The target is a bacterial polymerase nucleotidyl transferase domain-containing protein, possibly just one domain of it: MNRNNFLTENEKMVVEKFTSRLKSVLGKDLILVKLIGSKARGDFGNESDIDILIIVKDYLSDKEKVIDILYAIDPYFEVMISPVIYSEFEYNKNKELESPFIIKADKDGINL

The starting design is a 78-residue minibinder: QDSKELAELIKELIRLLKLFKGNPSPEPESQIFRIVIRIFKKKKISPSKAKIARIIMKAVVNGNFGEVLELMKALLQE

Folding the sequences together gives this model.
């Protein structure tokens, strides 16, 4: 339980604000949001980004809204949130093709 | 030393834009996004003050890598 993710308290706070705003603004257009990558796995590397997998409906404006929300929450990129944004179509296509990235994200990702 | 770090970031950005030219997808877009953010930090560019920075970030996640290259050059005055 105490090792489910490796975010600092400040990082947790910023990520929670980001995901809360995503849910509020996108509503049903937000299909999935997961913490992925080294912060979900506990890998130790150099300075790690906070990788967040975000799946939205197939509208171009949904991806742009994610960007608008990100800079509104962290305008100076102090916590280095790195979004990986799929449309539902792109996600499903990559899942059908057994993308190694999607397989690893599904295995190691933590629902936000 | 900062100028060397910035030059390496720009070199890597160009490499990735060329590598994934014509084949954009979310994973390469995320890699490019991370580099763009690091360049913004090094240049102290704030998307809240620089509309072009917001446009660049949106171009990245939309896979418009030609646009990213042109706008980054304009922003950095290369």
């Amino acid at each position: 339980m105490n090792r489910n993710n490796f975010l600092t308290e400040n990082e947790k706070m910023v990520v929670e604000k980001f995901t809360s705003r995503l849910k509020s603004v996108l509503g049903k257009d937000l299909i999935l949001v997961k913490l992925i990558g080294s912060k979900a796995r506990g890998d130790f590397g150099n300075e790690s980004d906070i990788d967040i997998l975000i799946i939205v409906k197939d509208y171009l404006s949904d991806k742009e809204k994610v960007i608008d929300i990100l800079y509104a929450i962290d305008p100076y990129f102090e916590v280095m949130i790195s979004p990986v944004i799929y449309s539902e179509f792109e996600y499903n296509k990559n899942k059908e093709l057994e993308s190694p990235f999607i397989i690893k994200a599904d295995k190691d990702g933590i629902n936000l | 030393q900062d100028s060397k770090e910035l030059a390496e970031l720009i070199k890597e950005l160009i490499r990735l834009l060329k590598l994934f030219k014509g084949n954009p997808s979310p994973e390469p877009e995320s890699q490019i996004f991370r580099i763009v953010i690091r360049i913004f930090k090094k240049k102290k560019i704030s998307p809240s003050k620089a509309k072009i920075a917001r446009i660049i970030m949106k171009a990245v996640v939309n896979g418009n890598f030609g646009e990213v290259l042109e706008l980054m050059k304009a922003l950095l005055q290369e």

The site on the target combines a helical face (Glu64, Ile67, Asp68, Leu70, Tyr71), a loop bearing Tyr76, Phe77 and Met80, a strand from Ile81 to Tyr86, and the acidic pair Asp49 and Asp51. The binder covers it with its second and third helices. All structures and binding effects here, however plausible, are computed predictions and not measurements. Substitutions are always in the binder.

## Design 1: positions 27 and 37

With glutamine in place of Glu27 and tyrosine in place of Ile37, the predicted association with the target deteriorates. Gln27 still rests on the target's Phe101. Tyr37, in helix 2, keeps the isoleucine's packing on target Phe77 and Met80 and adds hydrogen bonds to Asp74 and the Val79 backbone, while binder Lys41 loses its bond to the target's Phe77 backbone. The new bonds may not repay the cost of burying a hydroxyl.

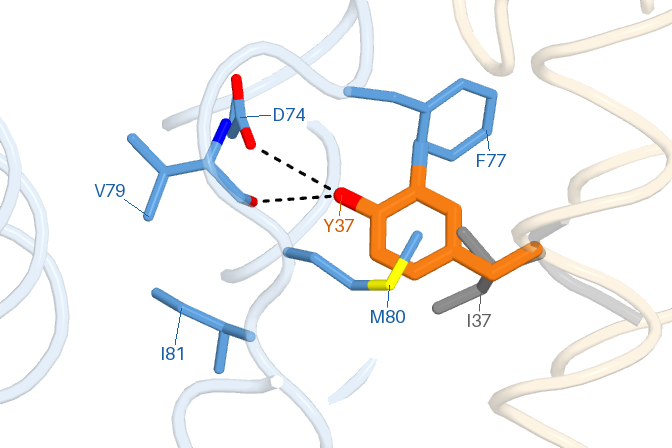
Tyrosine in place of Ile37 near target Asp74, Phe77 and Met80, with the old side chain gray, the new one orange and target residues blue. In every panel, a dashed line is a polar contact in that particular model; only those that persist from model to model count as bonds in the text.

## Design 2: positions 33, 40 and 41

With tryptophan in place of Phe33, histidine in place of Phe40 and arginine in place of Lys41, the binder is predicted to underperform the best design so far, still the starting one. Trp33 keeps the hydrophobic contacts with target Ile67, Leu70 and Pro83 and bonds to the Ile81 backbone. His40 and Arg41 both stay on target Phe77. With the old contacts preserved, the decline has no evident cause.

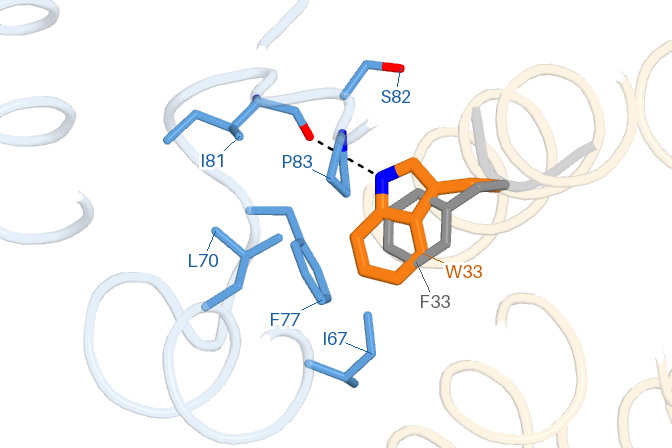
Tryptophan in place of Phe33, with target Ile67, Leu70, Ile81 and Pro83.

## Design 3: positions 30, 41 and 47

Once lysine is in place of Ser30, methionine in place of Lys41 and valine in place of Pro47, the binder is expected to grip about as tightly as the best design so far. Lys30 gives up a hydrogen bond to target Ser82 and takes over binder Arg34's salt bridge to target Asp51. Met41 trades a backbone bond for packing on target Phe77 and Met80, and Val47 shifts from target Tyr71 and Phe77 to Tyr76. These exchanges may cancel out, and none is kept.

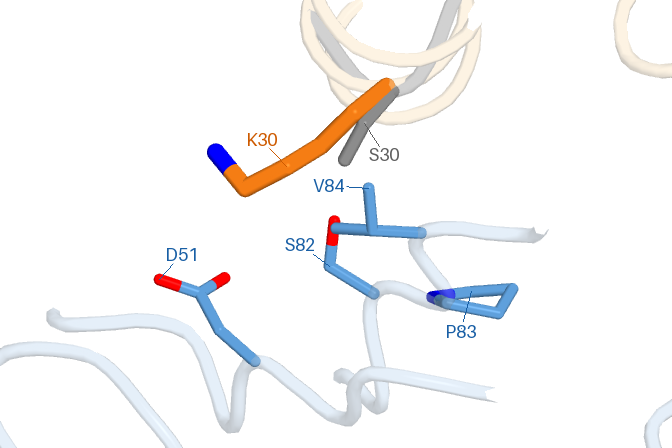
Lysine in place of Ser30, with target Asp51, Ser82 and Val84.

## Design 4: positions 27, 33 and 34

Carrying isoleucine in place of Glu27, leucine in place of Phe33 and phenylalanine in place of Arg34, the design is probably a far weaker binder. Ile27 moves from target Phe101 to Tyr86, and the smaller Leu33 no longer reaches Ile67 or Leu70. Phe34 cannot form arginine's salt bridges with target Asp49 and Asp51, so helix 2 appears to lose both hydrophobic and charged anchoring.

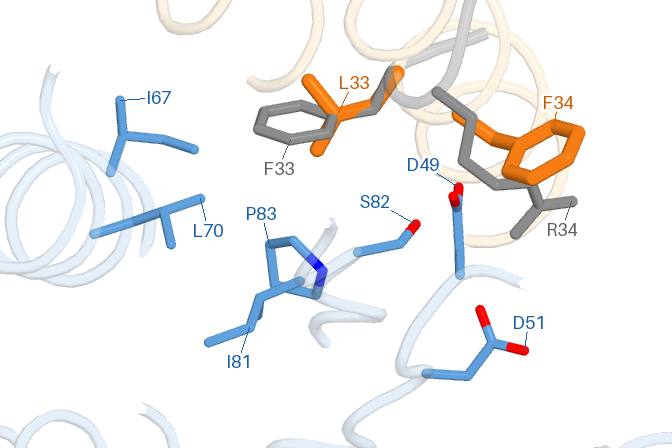
Phenylalanine in place of Arg34 and leucine in place of Phe33, with target Asp49, Asp51, Ile67 and Pro83.

## Design 5: positions 33, 34 and 54

The next design has serine in place of Phe33, lysine in place of Arg34 and tryptophan in place of Arg54. Predicted binding declines. Ser33 makes no lasting contact, and Lys34 keeps the salt bridge to target Asp51 but not to Asp49. In helix 3, Trp54 spreads beyond the arginine's partner, target Tyr71, onto Ile67, Leu70, Pro75 and Phe77, apparently without making up for those losses.

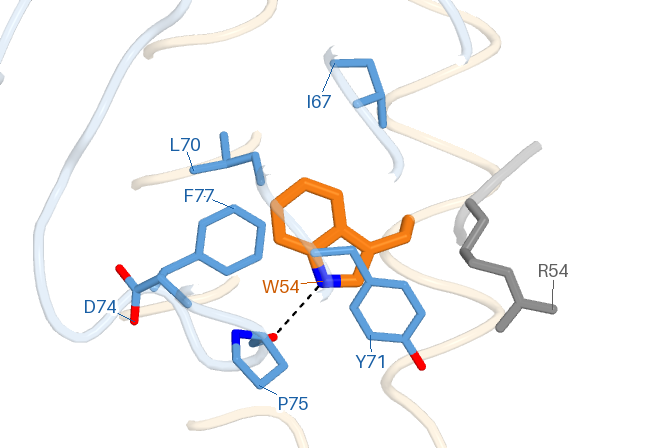
Tryptophan in place of Arg54, with target Ile67, Tyr71, Pro75 and Phe77.

## Design 6: positions 27 and 47

With alanine in place of Glu27 and leucine in place of Pro47, the modelled association seems to weaken. Ala27 leaves target Phe101 and only grazes Val84 and Tyr86. Leu47, at the start of helix 3, loses the proline's packing on target Tyr71 and Phe77. Neither loss is offset by a new contact, which may explain the result.

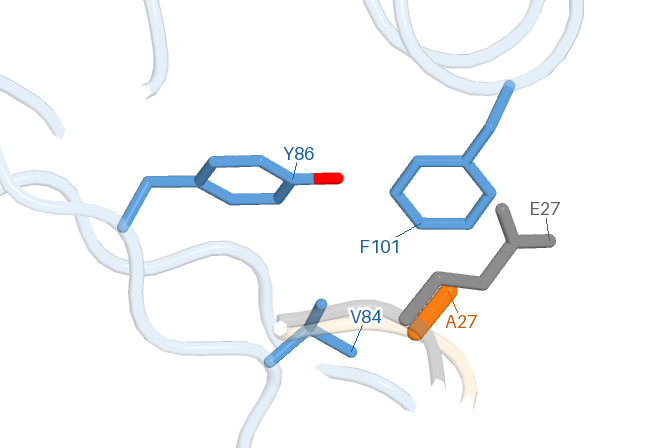
Alanine in place of Glu27, with target Val84, Tyr86 and Phe101.

## Design 7: positions 33, 40 and 54

Given tyrosine in place of Phe33, methionine in place of Phe40 and tyrosine in place of Arg54, the binder is predicted to trail the best design so far. Tyr33 loses target Leu70, perhaps because its hydroxyl suits that nonpolar patch poorly, while Met40 stays on Phe77. Tyr54 packs on target Ile67 and Tyr71 and bonds to Asp68, but binder Met57 loses contact with the first two.

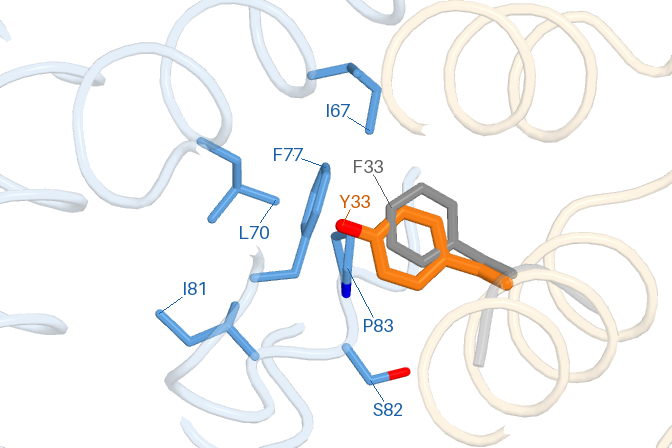
Tyrosine in place of Phe33, with target Ile67, Leu70, Ser82 and Pro83.

## Design 8: positions 27, 38 and 47

Once lysine is in place of Glu27, methionine in place of Arg38 and phenylalanine in place of Pro47, the expected grip is much looser. Lys27 leaves target Phe101 for a salt bridge with Glu90, and neighboring binder Pro26 comes off target Ile85, Tyr86 and Glu90. Met38 forfeits the salt bridge to target Asp49, and Phe47 shifts to Tyr76. The new charge pair seems a poor trade for these losses along helix 2.

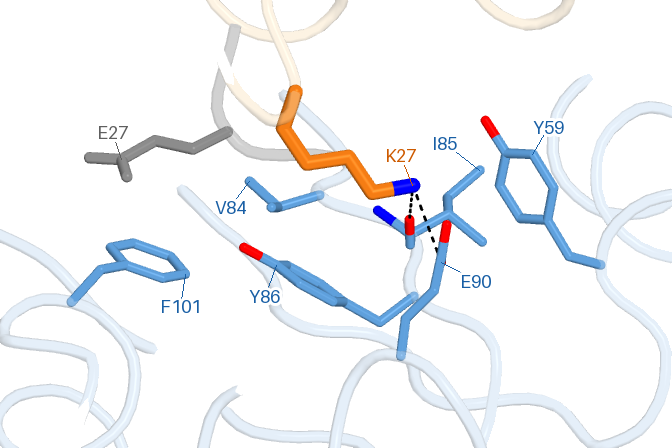
Lysine in place of Glu27, with target Ile85, Tyr86, Glu90 and Phe101.

## Design 9: positions 47 and 50

Carrying glutamate in place of Pro47 and serine in place of Ala50, the design is probably a stronger binder. Glu47 gives up the proline's packing and has no steady partner, while Ser50 meets target Tyr71, which the alanine did not. Glutamate often stabilizes a helix's first turn, but the contacts alone explain little, and neither substitution can be credited separately. Both are carried forward in the new best design so far.

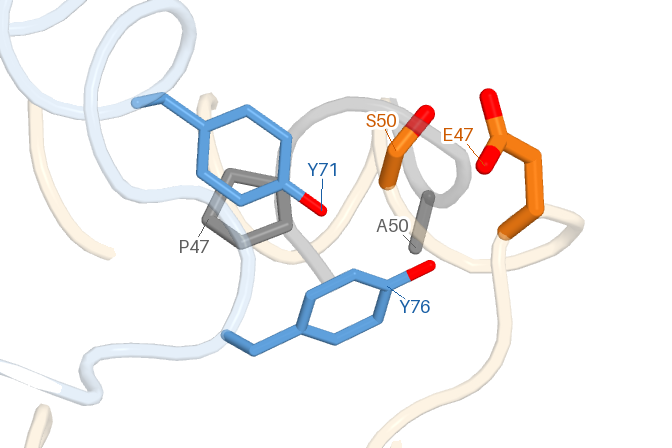
Glutamate in place of Pro47 and serine in place of Ala50, with target Tyr71 and Tyr76 and the old binder overlaid on the new pose.

## Design 10: positions 33, 54 and 62

This design puts tyrosine in place of Phe33, leucine in place of Arg54 and aspartate in place of Asn62. Predicted binding falls sharply. Tyr33 loses target Leu70 and Pro83. Leu54 packs on target Ile67 and Tyr71 but cannot replace the salt bridge that Arg54 now makes with Asp68. Asp62 turns a hydrogen bond with target Glu64 into a likely repulsion.

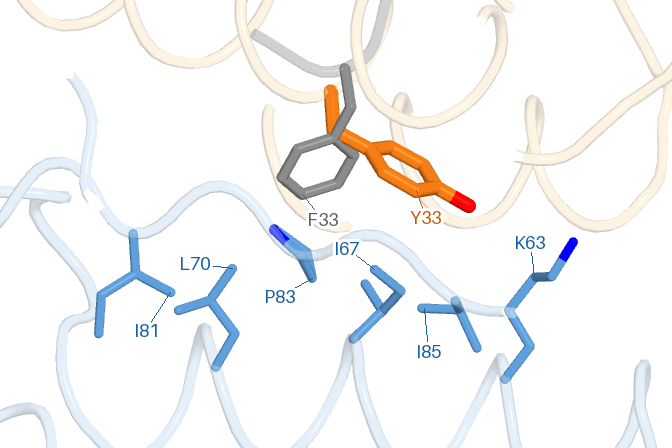
Tyrosine in place of Phe33, with target Ile67, Leu70 and Pro83.

## Design 11: positions 51 and 54

With glutamate in place of Lys51 and histidine in place of Arg54, the computed association deteriorates. Binder position 51 has no steady contact either way. His54 stays on target Tyr71 but offers Asp68 a hydrogen bond instead of a salt bridge. Together the substitutions make helix 3 more negative, which may be unwelcome opposite an acidic surface.

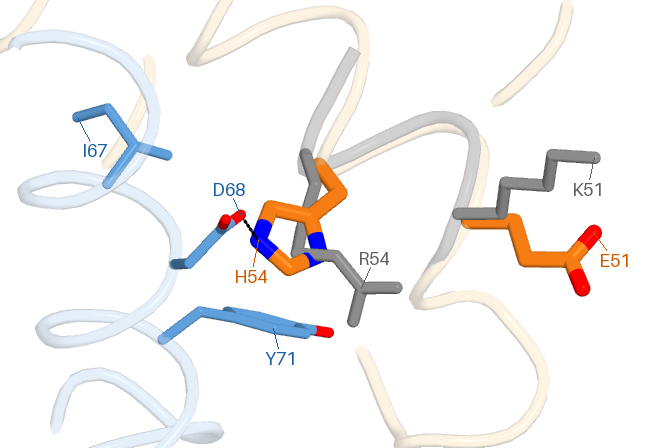
Histidine in place of Arg54 and glutamate in place of Lys51, with target Ile67, Asp68 and Tyr71.

## Design 12: positions 50, 54 and 57

With glycine in place of Ser50, tyrosine in place of Arg54 and leucine in place of Met57, the binder is predicted to underperform the best design so far. Gly50 loses target Tyr71 and may loosen the helix. Tyr54 exchanges the salt bridge to target Asp68 for a hydrogen bond and packing. Leu57 keeps target Phe77 but drops Ile67 and Tyr71, suggesting that methionine's reach matters.

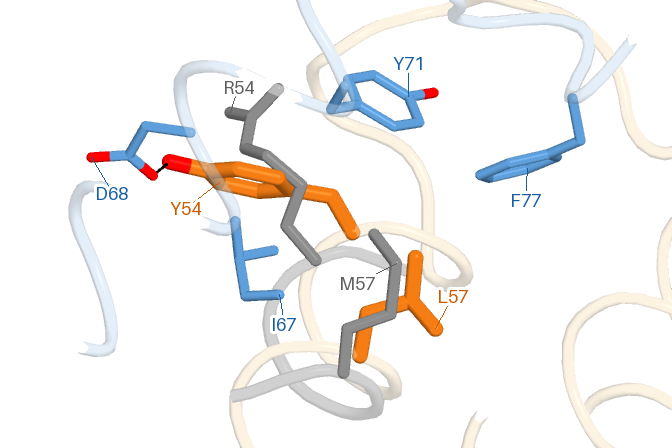
Tyrosine in place of Arg54 and leucine in place of Met57, with target Ile67, Asp68, Tyr71 and Phe77.

## Design 13: positions 29, 47 and 50

Once aspartate is in place of Glu29, histidine in place of Glu47 and aspartate in place of Ser50, the binder is expected to grip more loosely. Asp29 loses a marginal contact with target Lys63, His47 has no steady partner, and Asp50 adds a hydrogen bond to target Tyr71. These contacts say little about the decline, though aspartate is generally a poor helix former.

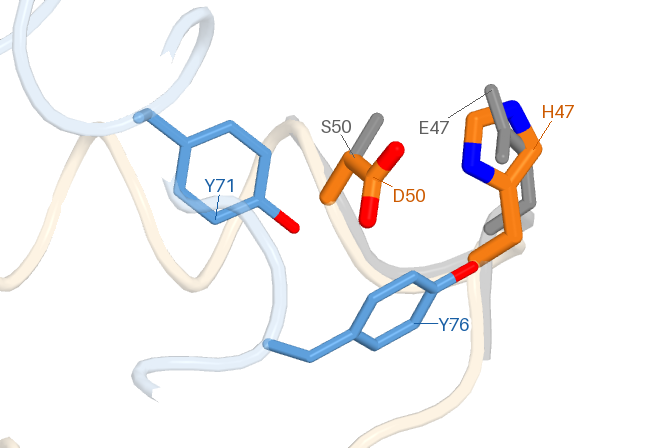
Aspartate in place of Ser50 and histidine in place of Glu47, with target Tyr71 and Tyr76.

## Design 14: positions 33 and 41

Carrying arginine in place of Phe33 and phenylalanine in place of Lys41, the design is probably a much weaker binder. Arg33 bonds to the target's Pro83 backbone but abandons Ile67 and Leu70, and Phe41 slides from target Phe77 to Glu78 while staying on Met80. Putting a charge at the hydrophobic center of the interface is a likely cost.

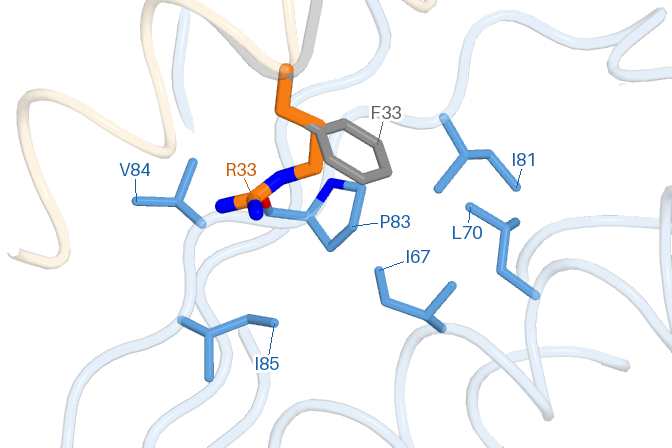
Arginine in place of Phe33, with target Ile67, Leu70 and Pro83.

## Design 15: positions 30 and 61

Here the changes are aspartate in place of Ser30 and tyrosine in place of Val61. The predicted outcome is a steep decline. Asp30 bonds to target Ser82 but brings a negative charge close to Asp51. Tyr61 keeps the valine's contacts with target Ile67 and Ile85 and adds Lys63, while binder Phe33 loses target Ile67. Repulsion and crowding may both contribute.

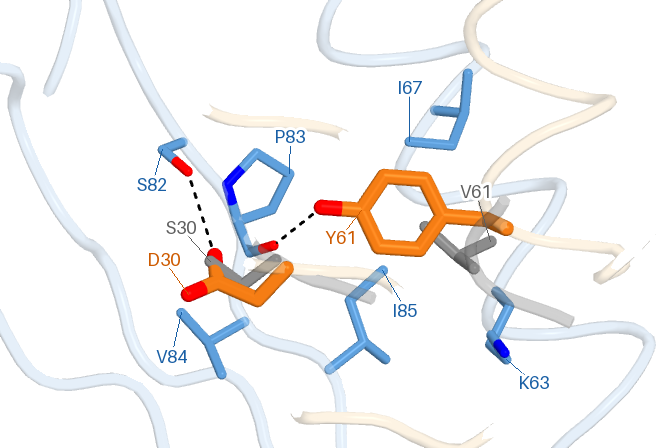
Tyrosine in place of Val61 and aspartate in place of Ser30, with target Lys63, Ile67, Ser82 and Ile85.

## Design 16: positions 26, 34 and 50

With aspartate in place of Pro26, lysine in place of Arg34 and tyrosine in place of Ser50, the modelled association worsens greatly. Asp26 leaves target Ile85, Tyr86 and Glu90 for Phe101. Lys34 loses the salt bridge to target Asp49 and the hydrogen bond to Ser82, suggesting that arginine's branched tip serves this cluster better. Tyr50 gains a bond to target Tyr76, evidently too little to compensate.

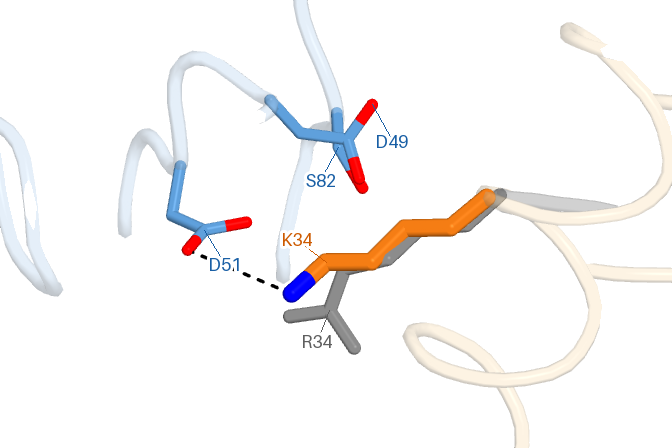
Lysine in place of Arg34, with target Asp49, Asp51 and Ser82.

## Design 17: positions 29, 34 and 40

Given histidine in place of Glu29, tyrosine in place of Arg34 and tyrosine in place of Phe40, the binder is predicted to fall far behind the best design so far. His29 only brushes target Tyr59, and Tyr40 adds Tyr76 to its Phe77 contact. Tyr34 forfeits the salt bridges to target Asp49 and Asp51, and binder Arg38 turns from Asp49 to the target's Glu47. Leaving the acidic pair without partners is the likeliest cause.

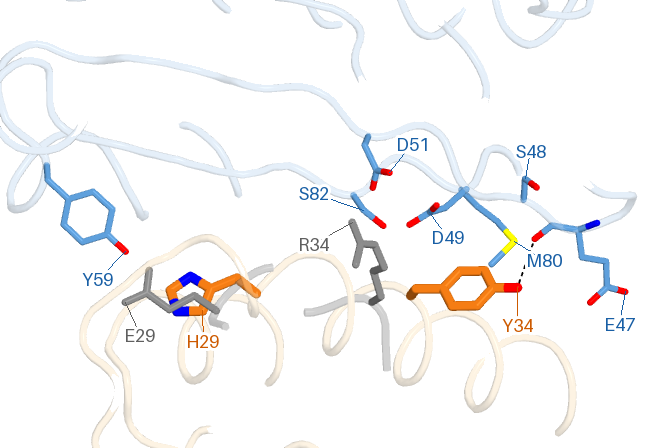
Tyrosine in place of Arg34 and histidine in place of Glu29, with target Asp49, Asp51, Tyr59 and Met80.

## Design 18: positions 27, 33 and 57

Once aspartate is in place of Glu27, tryptophan in place of Phe33 and aspartate in place of Met57, the expected grip is far looser. The complex cannot be modelled reliably, so the new contacts are unknown. One plausible problem is a carboxylate where methionine lay against target Ile67, Tyr71 and Phe77.

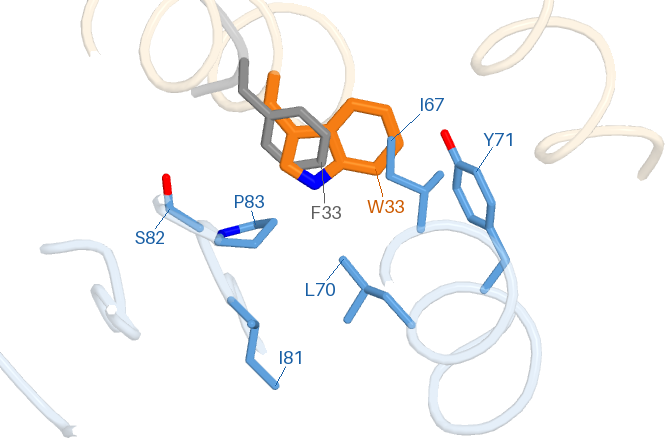
Tryptophan in place of Phe33, with target Ile67, Leu70 and Pro83.

## Design 19: positions 45, 54 and 62

Carrying methionine in place of Ile45, tyrosine in place of Arg54 and glutamine in place of Asn62, the design is probably a stronger binder. Met45 reaches from the binder's loop to target Tyr76, where isoleucine had no steady contact. Tyr54 replaces the salt bridge to target Asp68 with a hydrogen bond and packs on Ile67, Asp68 and Tyr71. Gln62 keeps the bond to target Glu64 and adds packing. Tyr54 also appears in designs 7 and 12, both predicted weaker, so the credit belongs to the combination, which is kept.

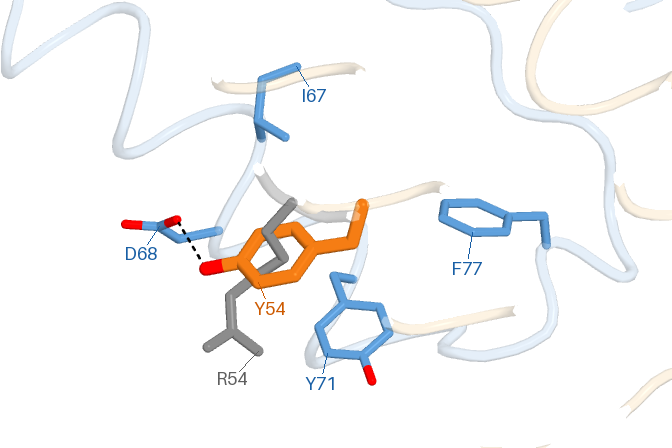
Tyrosine in place of Arg54, with target Ile67, Asp68, Tyr71 and Phe77.

## What this target wants

Design 19 is the best overall, with a confidently modelled interface and far better predicted binding than the start. It carries Met45, Glu47, Ser50, Tyr54 and Gln62: QDSKELAELIKELIRLLKLFKGNPSPEPESQIFRIVIRIFKKKKMSESKSKIAYIIMKAVVQGNFGEVLELMKALLQE

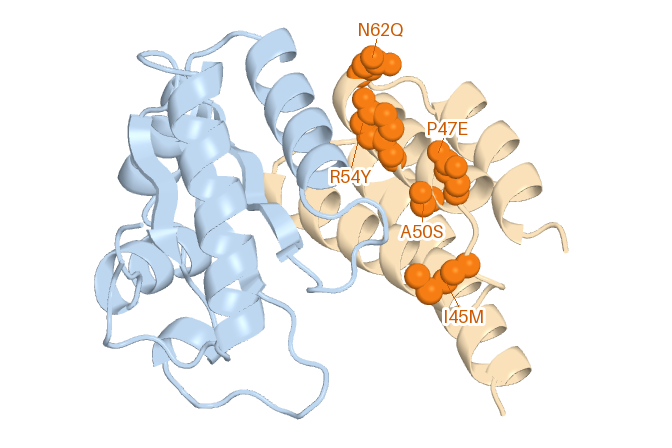
The final complex, with the target pale blue, the binder pale orange and side chains that differ from the start as orange spheres.

Because substitutions come in groups, preferences at single positions are inferences. On binder helix 2, the predictions favor phenylalanine at 33 against target Ile67 and Pro83, and arginine at 34 facing Asp49 and Asp51, supported by Arg38. Every design that replaces Phe33 or Arg34 is predicted to bind worse. Binder Pro26 and Glu27 cover the target's Tyr86 and Phe101, while binder Ile37, Phe40 and Met45 give nonpolar cover to the loop bearing Tyr76 and Phe77.

On helix 3, the predictions favor glutamate at 47 paired with serine at 50, a long nonpolar methionine at 57 and a compact valine at 61. Position 54 suits a side chain that both packs on target Tyr71 and bonds to Asp68, and position 62 a neutral amide facing Glu64. They disfavor acidic residues at binder 30 and 62, beside the target's own acids, charges at 33 and 57, and new hydrogen bonds bought at the expense of existing packing or salt bridges.